Minibinder variants against a GMP synthase domain

The target was the ATP-PPase domain of glutamine-hydrolyzing GMP synthase from Mesoplasma florum.

Target sequence: WNLDDFIDQQIKEIKETVKDKQVILGLSGGVDSSVAAAIIGKAIGKQLTCIFVDTGLLRKNETIEVMKAYETNFDINIKLVEASDLFFSELKGIKEPEAKRKIIGKCFIDVFTDAARQHKDADFLAQGTIYPDVIESSSHGASSKTIKSHHNVGGLPEDLKFRLIEPLRNLFKDEVRQVGFKLGLPEEMINR

Starting binder sequence: GLKKIIRELVRKVKAGELDEAAKERLSGELSNHRRKFHQMARELGKKSPDLHEFLQRAKHTEDRQEFLAEFFKLLERSEDARRVFWEAAQ

Nothing was measured in a laboratory: all structures were predicted, and each effect was judged from a computed score for the interface.

1. The mutation D to Y at binder position 63 left predicted affinity about the same. In the starting design, this loop aspartate lay near the target's D174, another negative charge. Tyrosine removed the pairing of like charges and rested against D174, so the contacts did not explain the lack of a gain. The starting sequence remained the working design.

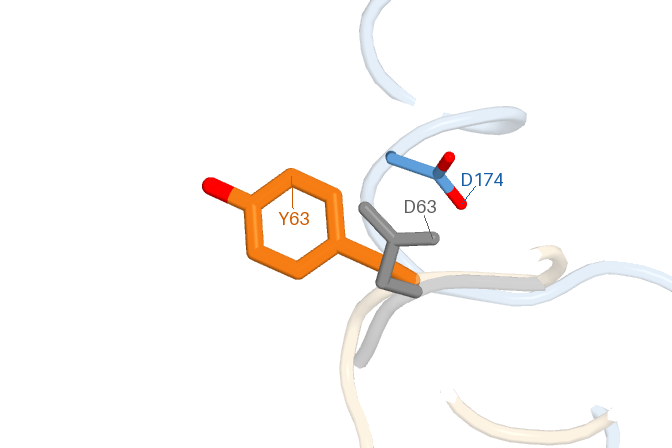
D to Y at position 63, with the old side chain in gray, the new one in orange and target residue D174 in blue. Each close-up shows one of several predicted models, with close polar atoms joined by dashes; the text counts only contacts that most of the models share.

2. R to W at position 34 and H to L at position 38 together made predicted affinity far lower. Both sites were on helix 2. Binder R34 had contacted target W1 and N170 and formed a salt bridge with E175, while binder H38 had lain against target Y131 and hydrogen-bonded to N170. The mutant could not be placed reliably on the target, so blaming the loss of these polar side chains was only an inference. Neither mutation was kept.

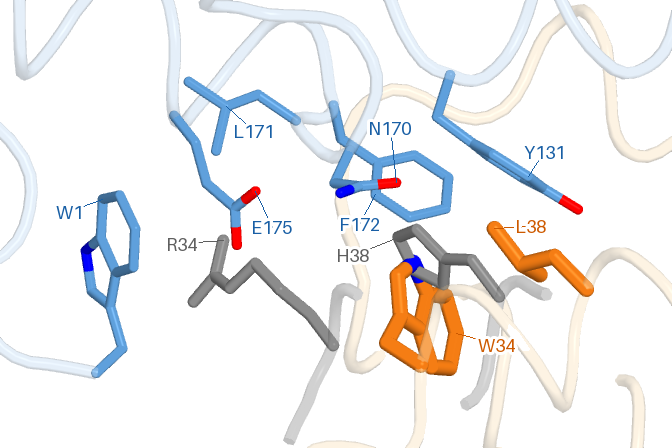
R to W at position 34 and H to L at position 38, with target W1, Y131, N170 and E175.

3. A design combining A to V at position 41, T to F at position 61 and D to S at position 63 was superior by the score. On helix 2, residue 41 only grazed target Y131 before and after, and its neighbor R42 shifted its packing from target V134 to S138. In the loop, F61 touched target F172 more lightly than threonine had, and S63 removed the negative charge beside target D174. Charge relief may have helped, but it had not sufficed in design 1, and no single mutation could be credited. All three entered the working design.

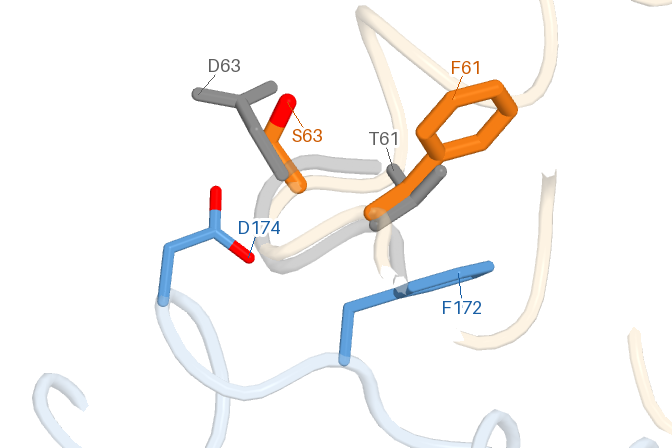
D to S at position 63 and T to F at position 61, with target F172 and D174.

4. With R to A at position 35, predicted affinity increased slightly. The helix 2 arginine had formed a salt bridge with target E13, whereas alanine merely brushed target N170. That bridge appeared dispensable, as salt bridges can be when water competes for both charges, although the contacts gave no clear reason for an improvement. A35 was carried forward.

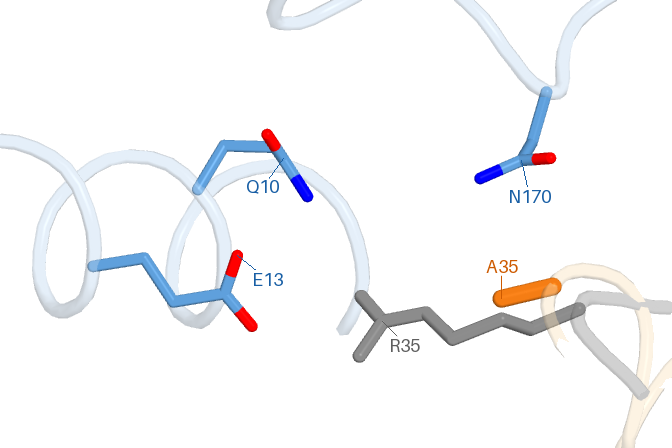
R to A at position 35, with target Q10, E13 and N170.

5. A to V at position 58, F to S at position 61 and E to K at position 62 were predicted to be tolerated as a group, with no real change. Residue 58 on helix 3 stayed in marginal contact with target I135, and S61 settled against target F172. Despite its reversed charge, residue 62 retained its hydrogen bonds to target K173 and D174. These joined backbone to backbone, which probably allowed some freedom in the side chain. The working design was unchanged.

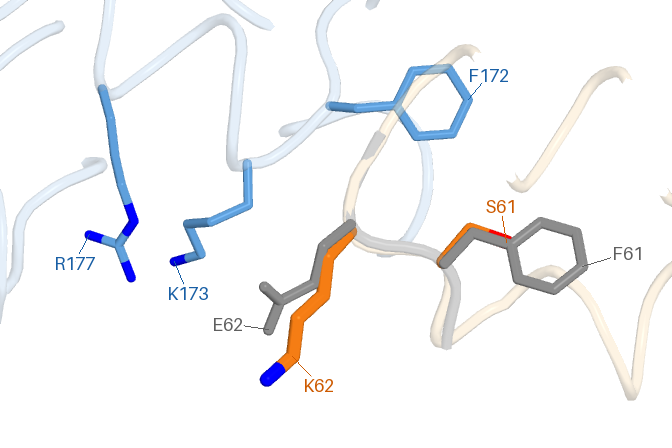
E to K at position 62 and F to S at position 61, with target F172, K173 and R177.

6. H to V at position 38, paired with R to K at position 64, was computed to be highly unfavorable. Valine still touched target Y131 but lost the hydrogen bonds to Y131 and N170. On helix 4, lysine retained contact with target F172 but lacked arginine's salt bridge to E175 and its hydrogen bond to the N170 backbone. Arginine's broad guanidinium group can bond in several directions at once, so preserving the charge alone may have been insufficient. The two effects could not be separated, and both mutations were dropped.

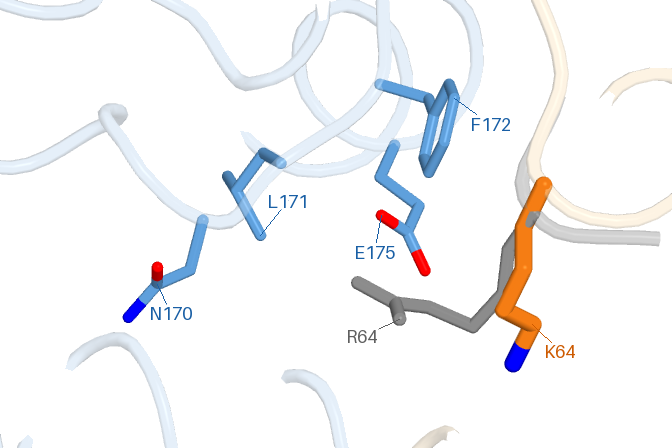
R to K at position 64, with target N170, L171, F172 and E175.

7. The design with K to L at position 59, E to K at position 62 and F to L at position 67 was far inferior by the score. L59 on helix 3 preserved the contacts with target I135 and E136, but K62 no longer made the backbone bonds to target K173 and D174. On helix 4, L67 reached target F172 but lost Y131, and binder H38 also lost its backbone hydrogen bond to that tyrosine. Since K62 had been tolerated in design 5, the missing aromatic ring was a plausible cause, alone or with the other changes. The design was set aside.

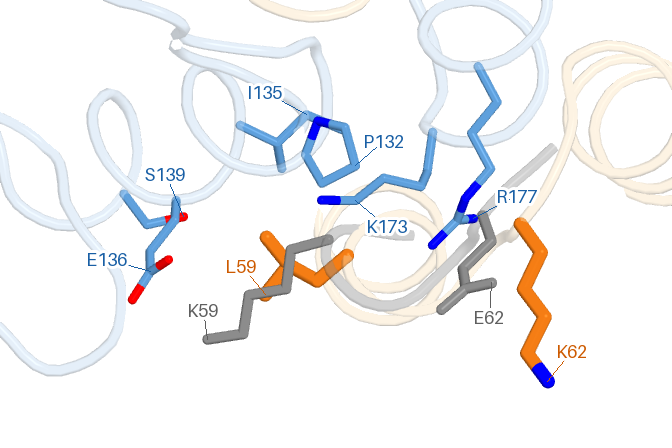
K to L at position 59 and E to K at position 62, with target I135, E136, K173 and R177.

8. After F to Y at position 61 and E to Y at position 62, predicted affinity was essentially unchanged. Like phenylalanine, Y61 made only glancing contact with target P132 and F172. Y62 kept the backbone bonds to target K173 and D174, leaned against both residues and hydrogen-bonded to R177. The added contacts brought no net benefit, and the mutations were not adopted.

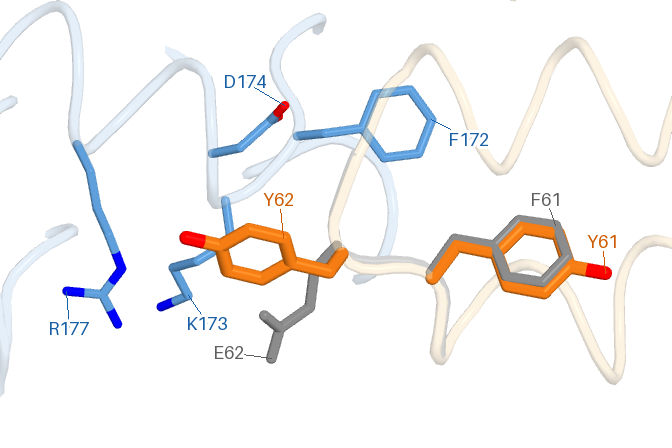
E to Y at position 62 and F to Y at position 61, with target F172, K173, D174 and R177.

9. R to F at position 34, Q to T at position 56 and R to I at position 64 were together predicted to be severely damaging. No dependable binding arrangement emerged, leaving the new contacts unknown. Binder Q56 on helix 3 had scarcely reached target S139, whereas both arginines had formed salt bridges with target E175. Replacing both partners of that carboxylate with hydrophobic residues seemed the likeliest explanation. The working design stayed as it was.

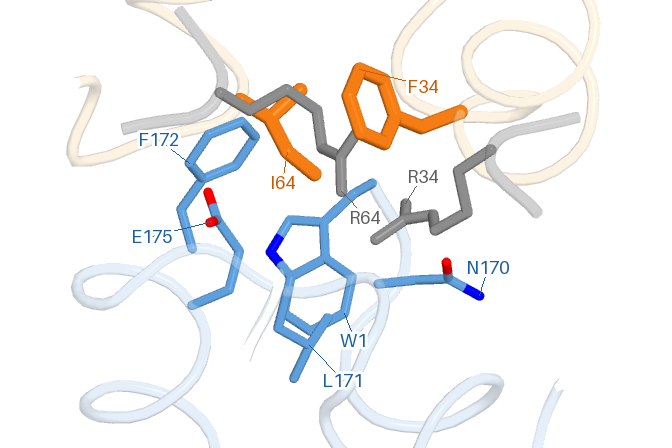
R to I at position 64 and R to F at position 34, with target W1, N170, F172 and E175.

10. With R to M at position 34 and S to H at position 63, predicted affinity decreased. Methionine maintained the packing against target W1 and N170 but could not form the salt bridge to E175. H63 gained a hydrogen bond to target D174, while binder H38 lost its bond to target N170 and gained one to Y131. The result suggested that packing alone did not replace the charge at position 34, though H63 could also have contributed. Both mutations were discarded.

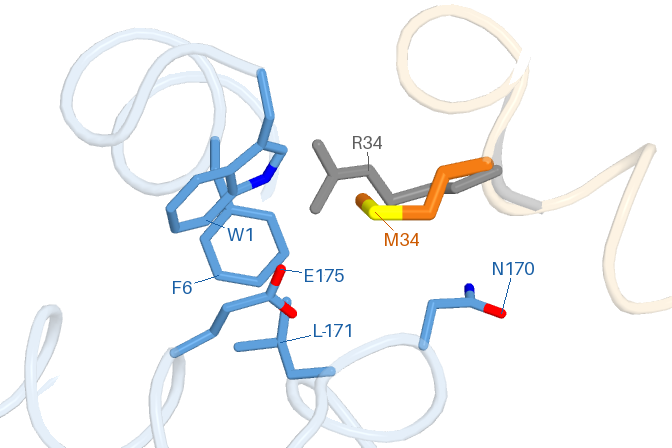
R to M at position 34, with target W1, N170 and E175.

11. K to R at position 59 was about equal to the working design by the score. Arginine lay against target I135 and E136, as lysine had, and added a salt bridge to E136. Meanwhile, binder R42 came close to the like charge of target K145. The two effects may have offset each other, or the new bridge may simply have been worth little. K59 was retained.

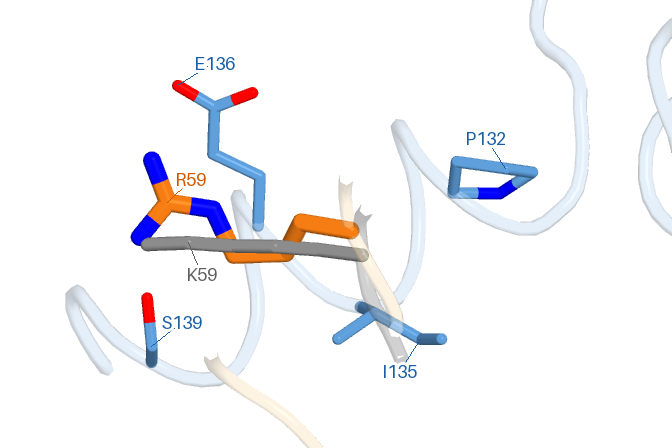
K to R at position 59, with target P132, I135, E136 and S139.

12. R to W at position 34 with R to E at position 42 was computed to be unfavorable. Tryptophan contacted target Y131 and F172 in place of W1, N170 and E175. E42 preserved a hydrogen bond to target S138 and exchanged arginine's proximity to the positive R169 for a salt bridge with target K145. Binder H38 also lost its hold on target N170. Because the new charge at position 42 looked suitable, the loss of R34 was the more likely cause. The pair was not carried forward.

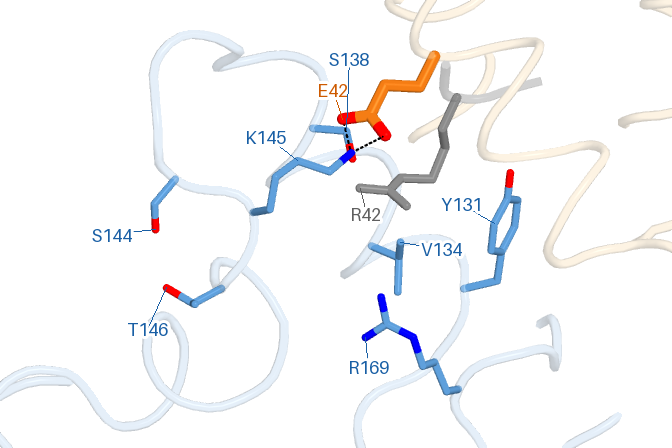
R to E at position 42, with target Y131, V134, S138, K145 and R169.

13. L to Y at position 26 and R to L at position 42, both on helix 2, gave higher predicted affinity. Residue 26 had no consistent target contact in either form. R42 had touched target Y131 and V134 and hydrogen-bonded to S138, but it had also sat near the target's R169. Leucine gave up the bond and the charge and nestled against target Y131 and I135. Hydrophobic packing without charge repulsion was a reasonable explanation, although an indirect effect of Y26 could not be excluded. Both mutations joined the working design.

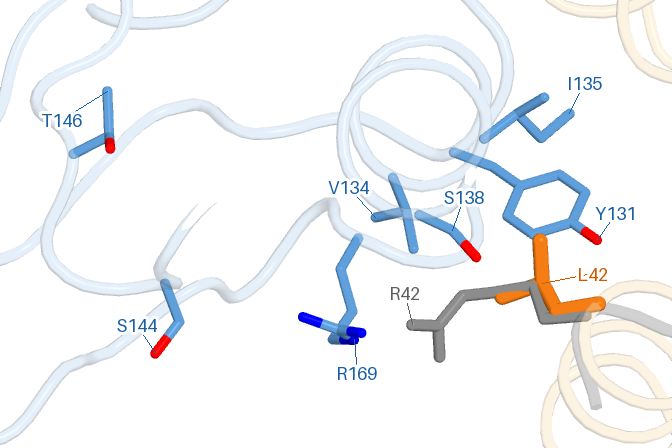
R to L at position 42, with target Y131, V134, I135, S138 and R169.

14. H to L at position 38 was predicted to be tolerated, with little change either way. Leucine kept the packing against target Y131 and N170 and the backbone hydrogen bond to Y131, but lost histidine's bond to N170. Binder R34 took over from R64 in bonding to the target's N170 backbone. Histidine's own hydrogen bond therefore seemed unnecessary, which pointed to W34 as the main problem in design 2, albeit in a different sequence background. The working design kept H38.

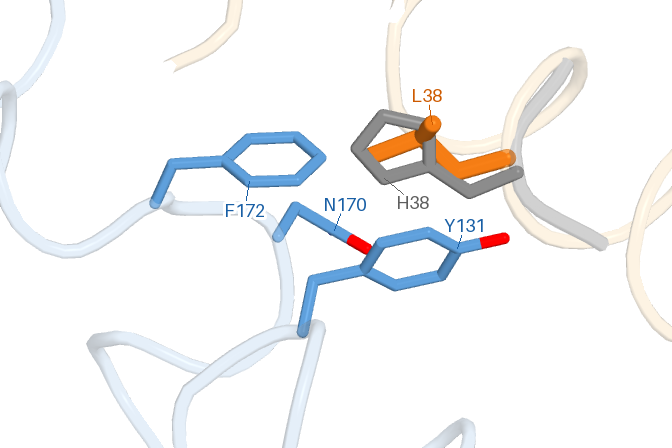
H to L at position 38, with target Y131, N170 and F172.

15. With H to E at position 38, L to F at position 55 and E to Y at position 62, predicted affinity stayed about level. Glutamate reproduced histidine's contacts with target Y131 and N170, and F55 on helix 3 met target I135 as leucine had. Y62 again held the backbone bonds and reached target R177. Elsewhere, the binder gained contacts with target V134 and S144, while its R34 and K59 lost their packing against target N170 and I135, respectively. The main interactions apparently survived, but the mutations were not kept.

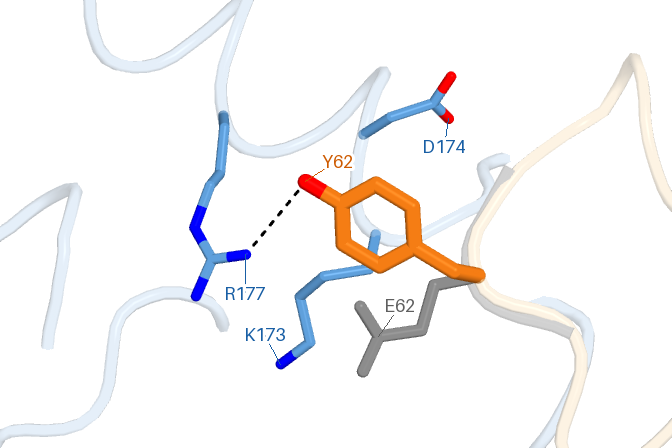
E to Y at position 62, with target K173, D174 and R177.

Design 13 was the best overall, with far higher predicted affinity than the starting binder. It carried L to Y at position 26, R to A at position 35, A to V at position 41, R to L at position 42, T to F at position 61 and D to S at position 63.

Final binder sequence: GLKKIIRELVRKVKAGELDEAAKERYSGELSNHRAKFHQMVLELGKKSPDLHEFLQRAKHFESRQEFLAEFFKLLERSEDARRVFWEAAQ

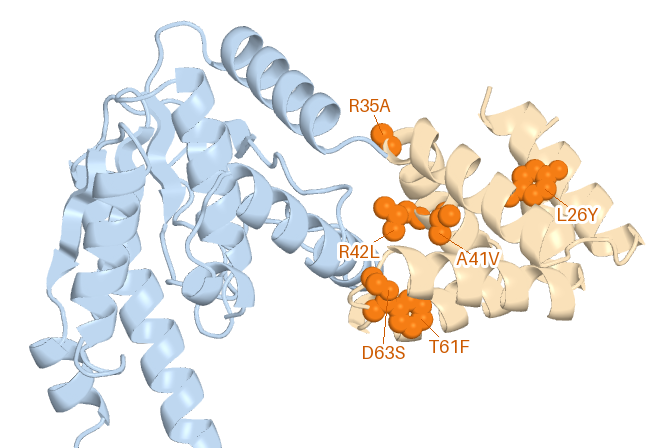
The whole final complex, with the target in pale blue, the binder in pale orange and side chains that differ from the start as orange spheres.

For this target, the predictions favored arginines at binder positions 34 and 64, which paired with target E175 while contacting W1, N170 and F172 between them. Every design that replaced either was inferior by the score, although each also carried other mutations. Around target Y131, I135 and F172, the predictions favored nonpolar packing from the binder: leucine at 42, leucine or phenylalanine at 55, the long chain of lysine or arginine at 59, and probably an aromatic ring at 67.

Binder position 38 accepted histidine, leucine or glutamate, each reaching both target Y131 and N170. Position 62 accepted varied side chains in designs that preserved its backbone bonds to target K173 and D174, and the best design had a neutral serine at 63. The predictions argued against removing either key arginine, shrinking residue 67 or disturbing the loop's backbone pairing, and more tentatively against placing a positive charge beside target R169.